# Interface edits in a minibinder against a MerR family regulator

The target was a MerR family transcriptional regulator from Paracoccaceae.

Target sequence: MTLLTRTQLCEALRVETTRIDVWISAGWIRPVVAEGDPGPRFSPADTARAAFLLSLERDMALDAETVETMLSLVDQIHGLRHELRRLGQAIEAQPEHVRREIAARVSGRPGG

Starting binder: STRRFVRRLFAYFGIDIDEDDLDKKVSTIEKFRSSGSLGEFIAFFAKILEEIVEIELKEMLEEEEEEEN

Predicted structure:
């Protein structure tokens, strides 16, 4: 697992450090920041989020208020995906006939 | 570009998007942007996010159905 420094992230995205700092200050990216660490560290997921953020600003030319709204929606989707994976794991713990019944009702429009 | 944005969005969630669907989404987004309709753009963006969740849900359920005897 490779964590990037602020400088490495800036180099990868070809952006200035001030832009990264603004994103962190706005709460749009939440890197690992340990006390005593010389600076924030960025996971692969943080890097993907930063690339998406850059696209919102450069490709779409969206203002900060709109970016924040769109990130809020993205975060809600991440939360839903997390819950769906948890539910999927709980379903896999069920007997096979229960799993099949659930899948049929959800995907086959049984309640329709 | 709008096309790059849509690619970044789907890549961010790890979902493949075919070129026809990409073209349609780009066209729709450009339409709302040129008309200045921020509200319609955000609503369409939310709709894309819902589609992404539905794709993942369907894939999850199809894996269960493939275990039919």
């Amino acid at each position: 697992m490779t964590l990037l420094t602020r400088t490495q992230l800036c180099e990868a995205l070809r952006v200035e450090t001030t832009r990264i700092d603004v994103w962190i200050s706005a709460g749009w990216i939440r890197p690992v920041v340990a006390e005593g660490d010389p600076g924030p560290r960025f996971s692969p997921a943080d890097t993907a989020r930063a690339a998406f953020l850059l696209s919102l600003e450069r490709d779409m030319a969206l203002d900060a208020e709109t970016v924040e709204t769109m990130l809020s929606l993205v975060d809600q989707i991440h939360g839903l995906r997390h819950e769906l994976r948890r539910l999927g794991q709980a379903i896999e713990a069920q007997p096979e006939h229960v799993r099949r019944e659930i899948a049929a009702r959800v995907s086959g429009r049984p309640g329709g | 570009s709008t096309r790059r944005f849509v690619r970044r969005l789907f890549a961010y969630f790890g979902i493949d998007i075919d070129e026809d669907d990409l073209d349609k989404k780009v066209s729709t987004i450009e339409k709302f942007r040129s008309s200045g309709s921020l509200g319609e753009f955000i609503a369409f963006f939310a709709k894309i996010l819902e589609e992404i969740v539905e794709i993942e849900l369907k894939e999850m359920l199809e894996e269960e159905e493939e275990e039919e005897n």

All structures and effects on binding were computed, and none was measured experimentally.

## Charged contacts and the surface near target Met60

Step 1 introduced Arg33Asn/Glu56Tyr. All told, this variant was predicted to bind far more weakly. Binder Arg33 had rested against target Met60 and hydrogen-bonded to its backbone, which the shorter asparagine scarcely reached. Tyr56 hydrogen-bonded to target Arg81 but lacked the glutamate's salt bridges to Arg81 and Arg85. Binder Phe13 also lost Arg81, so the disturbance apparently spread.

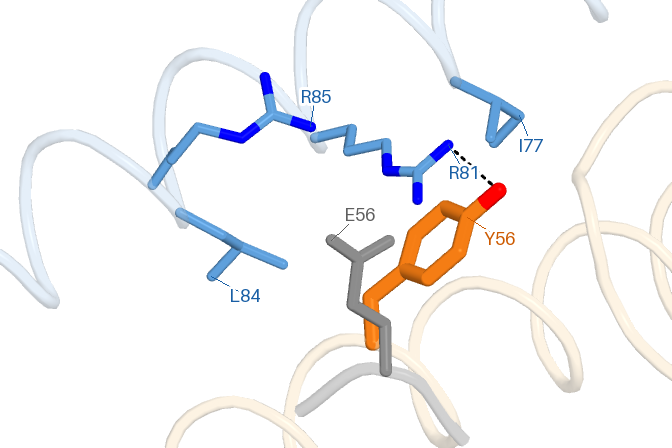
Glu56Tyr beside target Arg81, Leu84 and Arg85, with the old side chain gray, the new one orange and target residues blue. Only one of the repeated predictions is pictured each time, with dashes for its possible hydrogen bonds; the description keeps to bonds found in a majority of the models.

Step 2 tested Phe5Lys/Ala46Gln, whose predicted affinity sank far below that of the parent sequence. Phe5, in the binder's first helix, had nestled against target Phe52, Leu56 and Met60, while Ala46 only grazed target Leu73. The variant could not be placed reliably on the target. Burying a charge in that nonpolar patch was a plausible cause.

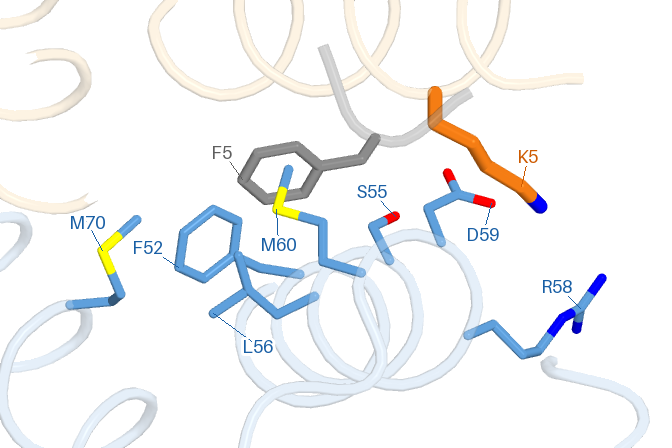
Phe5Lys with target Phe52, Leu56 and Met60.

In step 3, with Arg33Met/Met60Gln in place, the target was predicted to be engaged about as well as by the parent sequence, which was retained. Met33 gave up the backbone hydrogen bond but still lay against target Met60, suggesting that the bond was dispensable. At binder position 60, glutamine only brushed target Leu84, where methionine had made fuller contact.

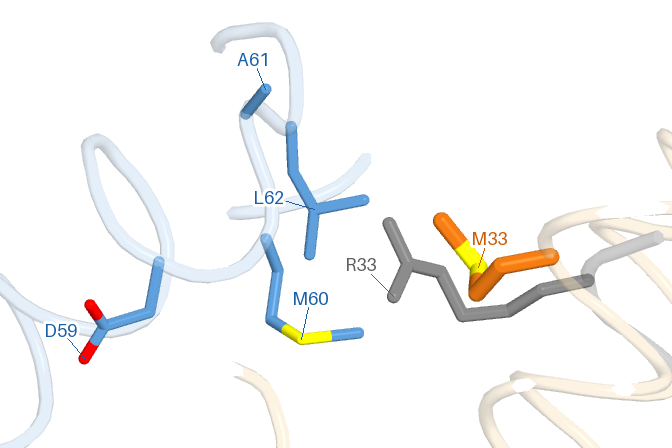
Arg33Met near target Asp59, Met60 and Leu62.

With Arg4Asp/Glu56Ala, in step 4, the binder was expected to bind less tightly. Binder Arg4 had formed a salt bridge with target Asp59, and aspartate put a like charge there instead. Ala56 lost the salt bridges to target Arg81 and Arg85. Either loss of charge pairing could have explained the decline.

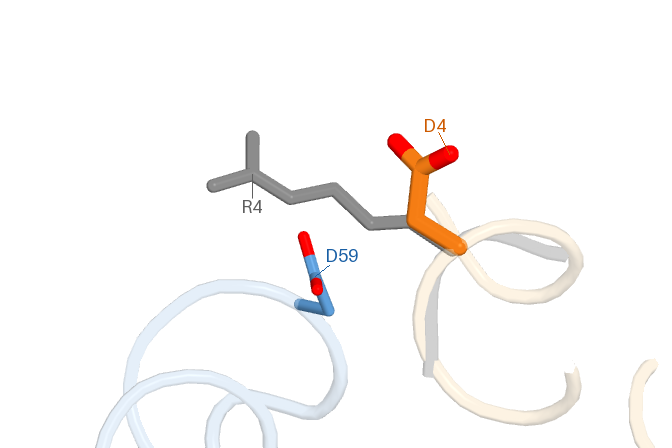
Arg4Asp opposite target Asp59.

## The hydrophobic face around target Phe52 and Val74

All told, the Phe5Gly/Phe13Tyr variant of step 5 was computed to bind much more weakly, and its position on the target was uncertain. Glycine removed the side chain covering target Phe52, Leu56 and Met60 and may have loosened the helix. Tyrosine added a hydroxyl where binder Phe13 had fitted against target Val74, Ile77, His78 and Arg81.

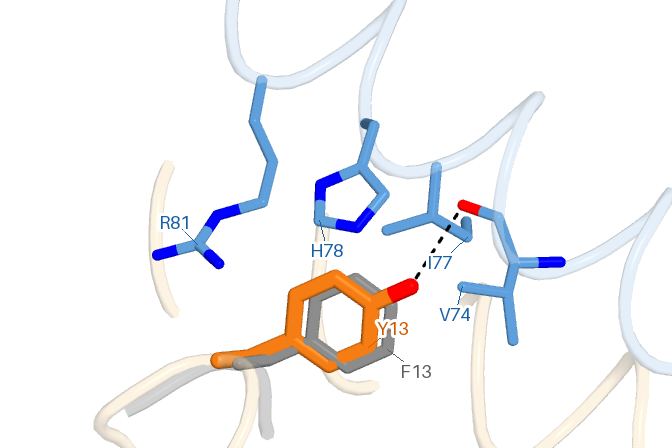
Phe13Tyr among target Val74, Ile77, His78 and Arg81.

Step 6 introduced Leu9Ile/Phe45Trp, and predicted affinity fell far below that of the parent sequence. Binder Leu9 had contacted target Phe52, and Phe45, in the third helix, had sat among target Phe52, Met70, Leu73 and Val74. No dependable complex emerged. Both edits preserved hydrophobicity, so shape probably mattered, through either the branching of isoleucine or the bulk of tryptophan.

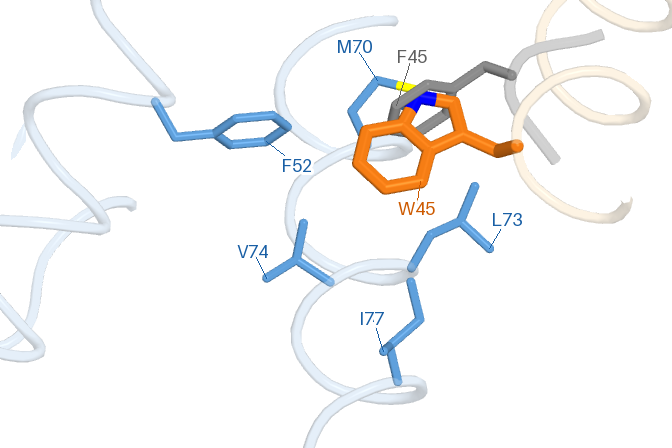
Phe45Trp among target Phe52, Met70, Leu73 and Val74.

With Phe5Gln/Arg8Leu in step 7, modelled engagement was far poorer than for the parent sequence, and the binding mode was unresolved. Glutamine brought a polar amide to the nonpolar patch beneath binder Phe5, while leucine replaced an arginine lying against target Ser55. Both plausibly mismatched their surroundings.

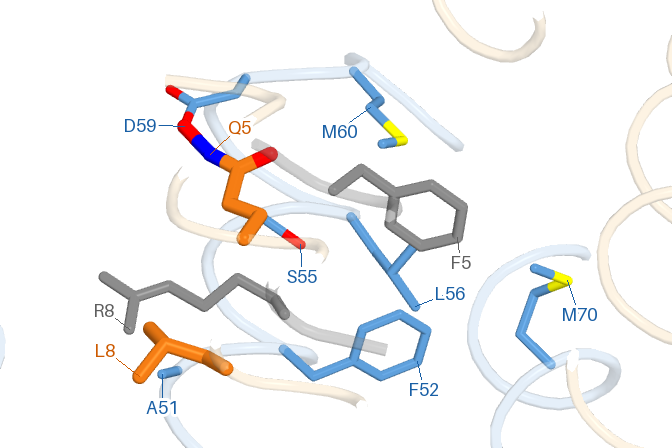
Phe5Gln/Arg8Leu near target Phe52, Ser55, Leu56 and Met60.

Step 8 tested Phe5Tyr/Glu56Asp, which was expected to bind less tightly. Binder Tyr5 kept the phenylalanine's partners and also reached target Met70, though possibly at the cost of burying its hydroxyl. The shorter Asp56 held the salt bridge to target Arg81 but lost the one to Arg85.

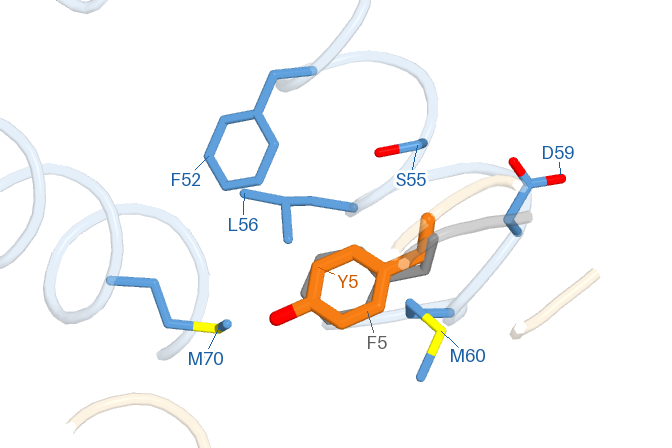
Phe5Tyr beside target Phe52, Leu56, Met60 and Met70.

Step 9 introduced Phe45Arg/Leu49Glu. Overall, the variant was predicted to bind far more weakly and could not be docked with confidence. Binder Phe45 and Leu49 had together covered target Phe52, Met70, Leu73, Val74 and Ile77. Charged side chains would presumably shed water there without finding a compensating partner on the target.

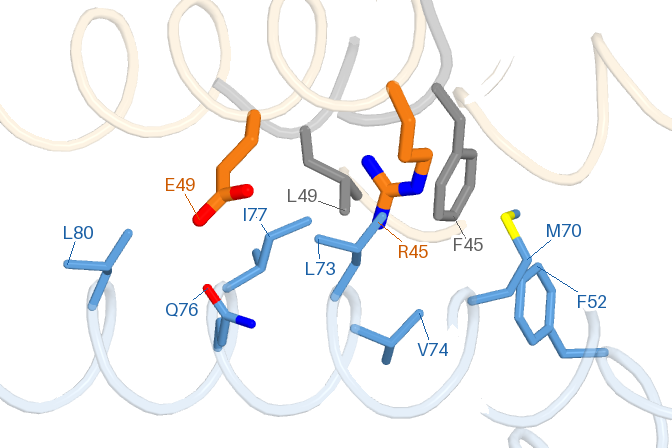
Phe45Arg/Leu49Glu facing target Met70, Leu73, Val74 and Ile77.

In step 10, the computed affinity of Phe13Trp/Leu61Glu dropped far below that of the parent sequence. Binder Trp13 kept the same neighbours but lost the backbone hydrogen bond to target Arg81, and Tyr12 lost target Phe52, perhaps through crowding. Glu61 made only glancing contact where leucine had covered target Ala103 and Val106.

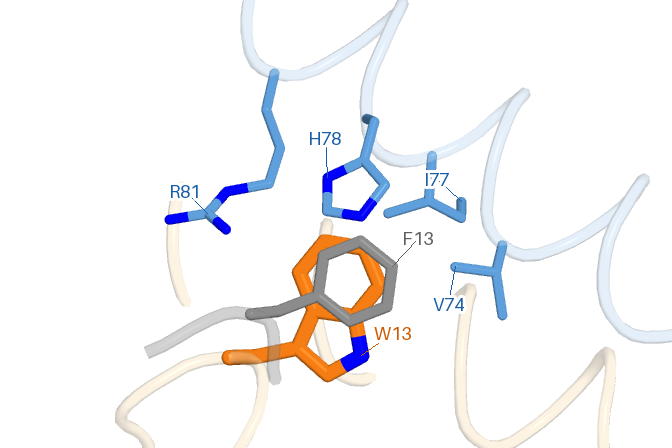
Phe13Trp among target Val74, Ile77, His78 and Arg81.

With Phe5Met/Leu9Tyr in step 11, the target was predicted to be engaged much less well, and no trustworthy placement was found. Both binder positions had contacted target Phe52. Methionine kept position 5 nonpolar, whereas tyrosine asked position 9 to hold a larger, hydroxyl-bearing ring, arguably the harder change to accommodate.

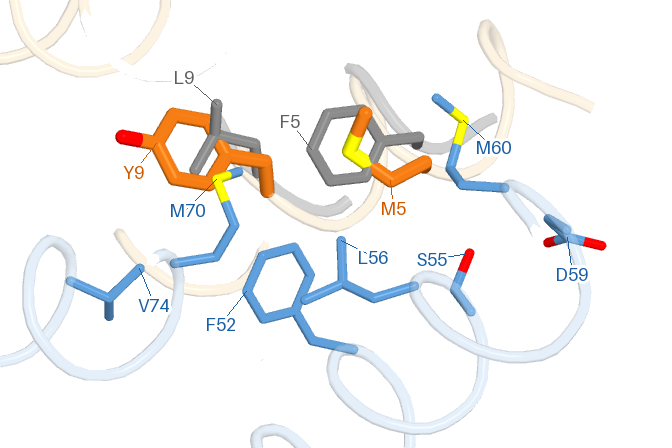
Phe5Met/Leu9Tyr around target Phe52, Leu56 and Met60.

Step 12 tested Phe41Leu/Glu65Ser, which was expected to bind about as tightly as the parent sequence and was not carried forward. Binder Leu41 lost target Leu62 but still met Met60 and Met70, and binder Ile29 gained contact with target Met60. A smaller hydrophobic residue apparently sufficed. Position 65, in the binder's tail, had been marginal and now made no lasting contact.

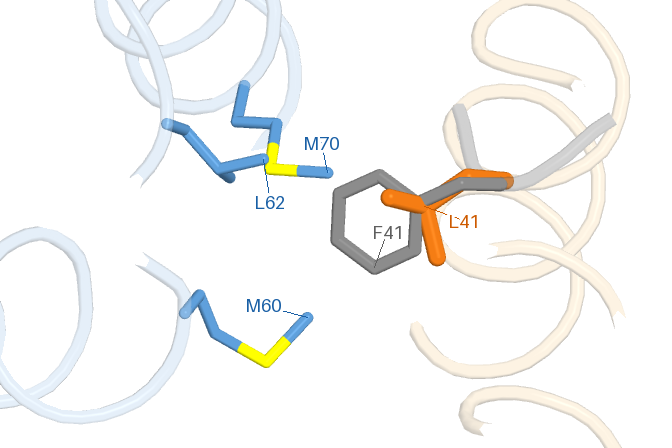
Phe41Leu beside target Met60, Leu62 and Met70.

## The flanks of the interface and the binder's first helix

All told, the Tyr12Glu/Glu64Pro variant of step 13 was predicted to bind more strongly, and it became the parent sequence. Binder Tyr12 had hydrogen-bonded to target Arg49 and His78. Glutamate kept the His78 bond and formed a salt bridge with Arg49, while giving up Ala48 and Phe52. Pro64 removed a negative charge near target Glu92. Both edits plausibly improved charge complementarity, but their contributions were not separated.

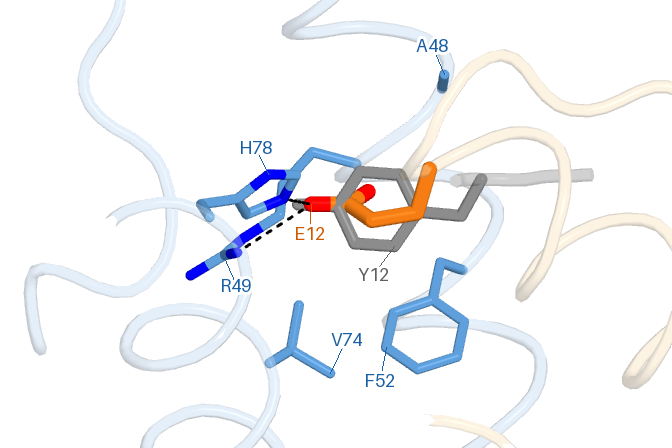
Tyr12Glu near target Arg49, Val74 and His78.

Step 14 introduced Arg33Leu/Leu57Phe, whose predicted affinity sank below that of the new parent sequence. Binder Leu33 stayed against target Met60 but lost the arginine's hydrogen bond, now directed to the Asp59 backbone. Phe57 gained fuller contact with target Leu84. Since step 3 had tolerated losing a backbone bond from Arg33, the contacts did not clearly explain the decline.

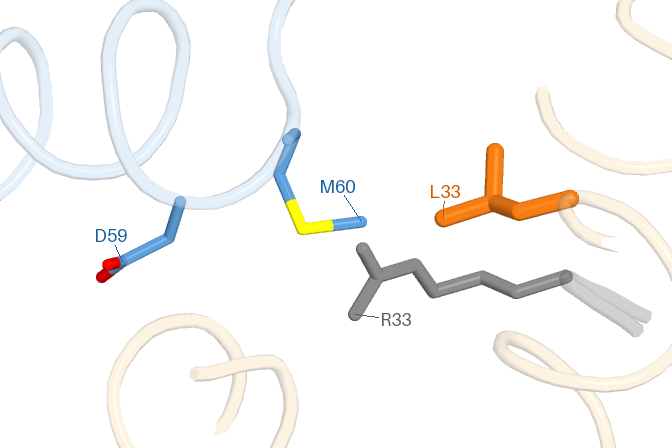
Arg33Leu beside target Asp59 and Met60.

With Arg33Met/Glu56Asp in step 15, modelled engagement roughly matched that of the parent sequence, which was kept. Binder Met33 again retained target Met60, and Asp56 paired with target Arg81 while losing Leu84 and Arg85. The Arg85 bridge therefore seemed expendable here, hinting that Phe5Tyr had contributed to the decline in step 8.

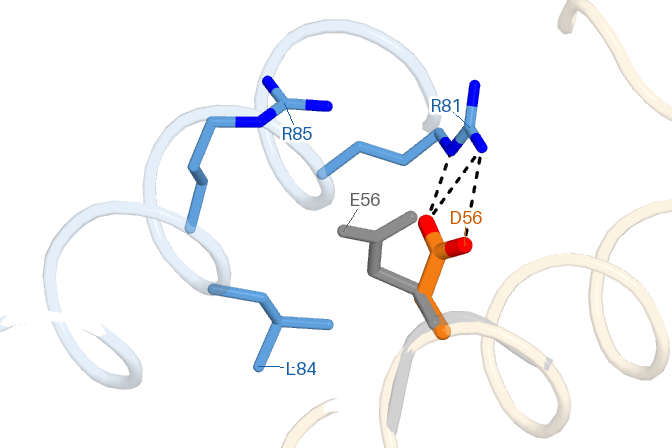
Glu56Asp near target Arg81, Leu84 and Arg85.

With Met60Gln/Glu63Leu, in step 16, the binder was expected to bind more tightly, and both edits were carried forward. Binder Gln60 lay against target Leu84, Arg85 and Gly88, exchanging the methionine's Leu87 contact for Arg85. Leu63 replaced a charge close to target Glu96 with a nonpolar contact to Ala103, although binder Glu62 now approached target Glu92. Met60Gln had been part of a neutral pair in step 3, which pointed tentatively to Glu63Leu, but the background had changed.

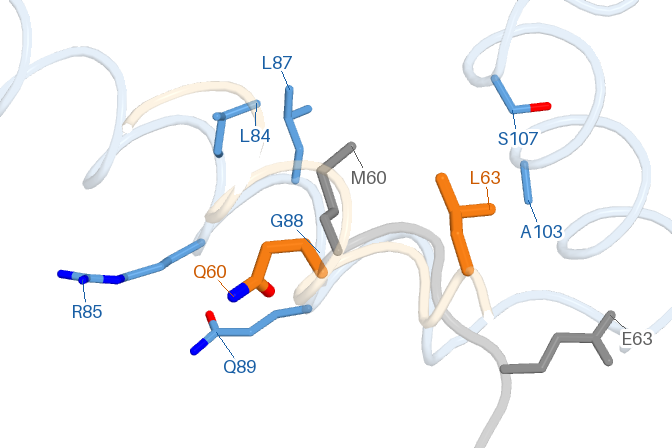
Met60Gln/Glu63Leu near target Leu84, Arg85, Gly88 and Ala103.

Step 17 tested Arg33Met/Leu57Val. On balance, the variant was predicted to bind no differently, and the parent sequence stood. Binder Met33 once more kept target Met60 without a hydrogen bond. The smaller Val57 retained target Leu84 and lost Val106, a contact that seemingly mattered little.

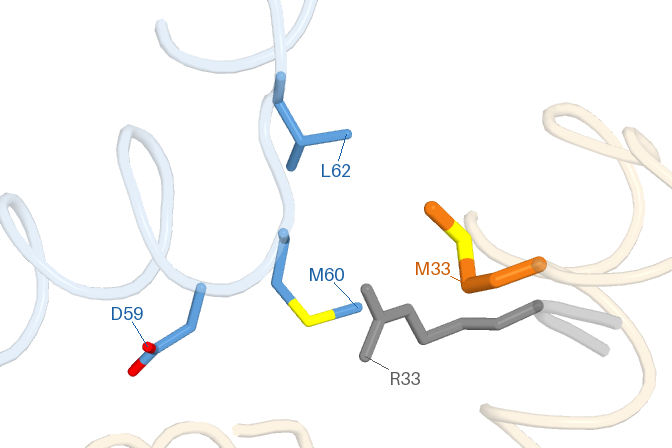
Arg33Met near target Asp59, Met60 and Leu62.

In step 18, the predicted affinity of Phe5Met/Phe13Met rose above that of the parent sequence, and both edits were adopted. Binder Met5 preserved the contacts with target Phe52, Ser55, Leu56 and Met60. Met13 kept target Val74, Ile77 and His78 and the backbone hydrogen bond to Arg81, but no longer rested against Arg81. Binder Glu12 shifted toward target Ala48 and Phe52. Flexible nonpolar chains may have let the helix settle better, though the contacts did not establish this. The result also implicated Leu9Tyr in step 11.

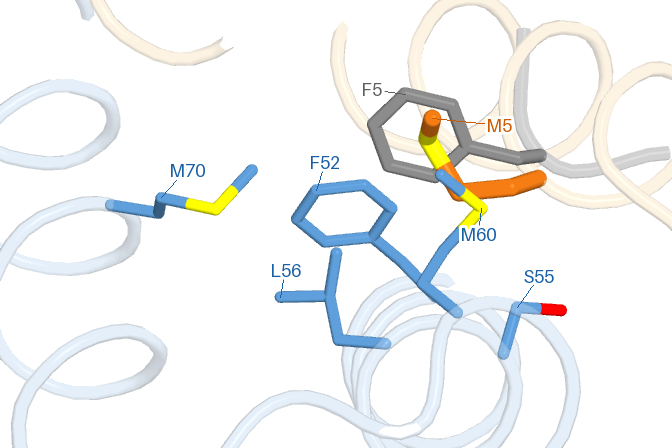
Phe5Met among target Phe52, Ser55, Leu56 and Met60.

## The resulting design and the target's preferences

The best design carried Phe5Met/Tyr12Glu/Phe13Met/Met60Gln/Glu63Leu/Glu64Pro. Its interface was modelled with confidence, and it was predicted to bind far better than the starting binder.

Final binder: STRRMVRRLFAEMGIDIDEDDLDKKVSTIEKFRSSGSLGEFIAFFAKILEEIVEIELKEQLELPEEEEN

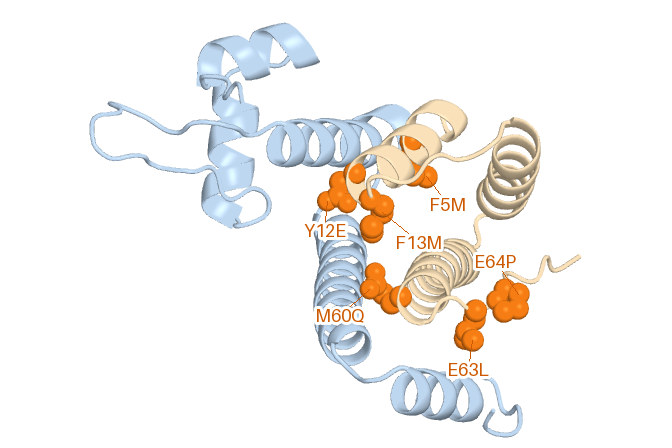
The final complex, with the target pale blue, the binder pale orange and side chains differing from the start shown as orange spheres.

The predictions favored a closely fitted nonpolar core at binder positions 5, 9, 13, 41, 45 and 49, covering the target from Phe52 to Ile77. Methionine suited positions 5 and 13 together, and position 41 accepted phenylalanine or leucine. Leu9, Phe45 and Leu49 were best left unchanged, as was Leu61 against target Val106. Variants that put charge, polar groups, glycine or larger rings into the core fared worse, although edits always came in pairs.

Around the core, the predictions favored complementary charge: binder Arg4 opposite target Asp59, Glu12 opposite Arg49 and His78, and an acid at position 56 opposite Arg81. Position 33 accepted a long side chain, arginine or methionine, against target Met60. Position 57 took leucine or valine, and position 60 methionine or glutamine, beside target Leu84. They disfavored acids facing target Asp59, Glu92 or Glu96, and favored uncharged residues at binder positions 63 and 64.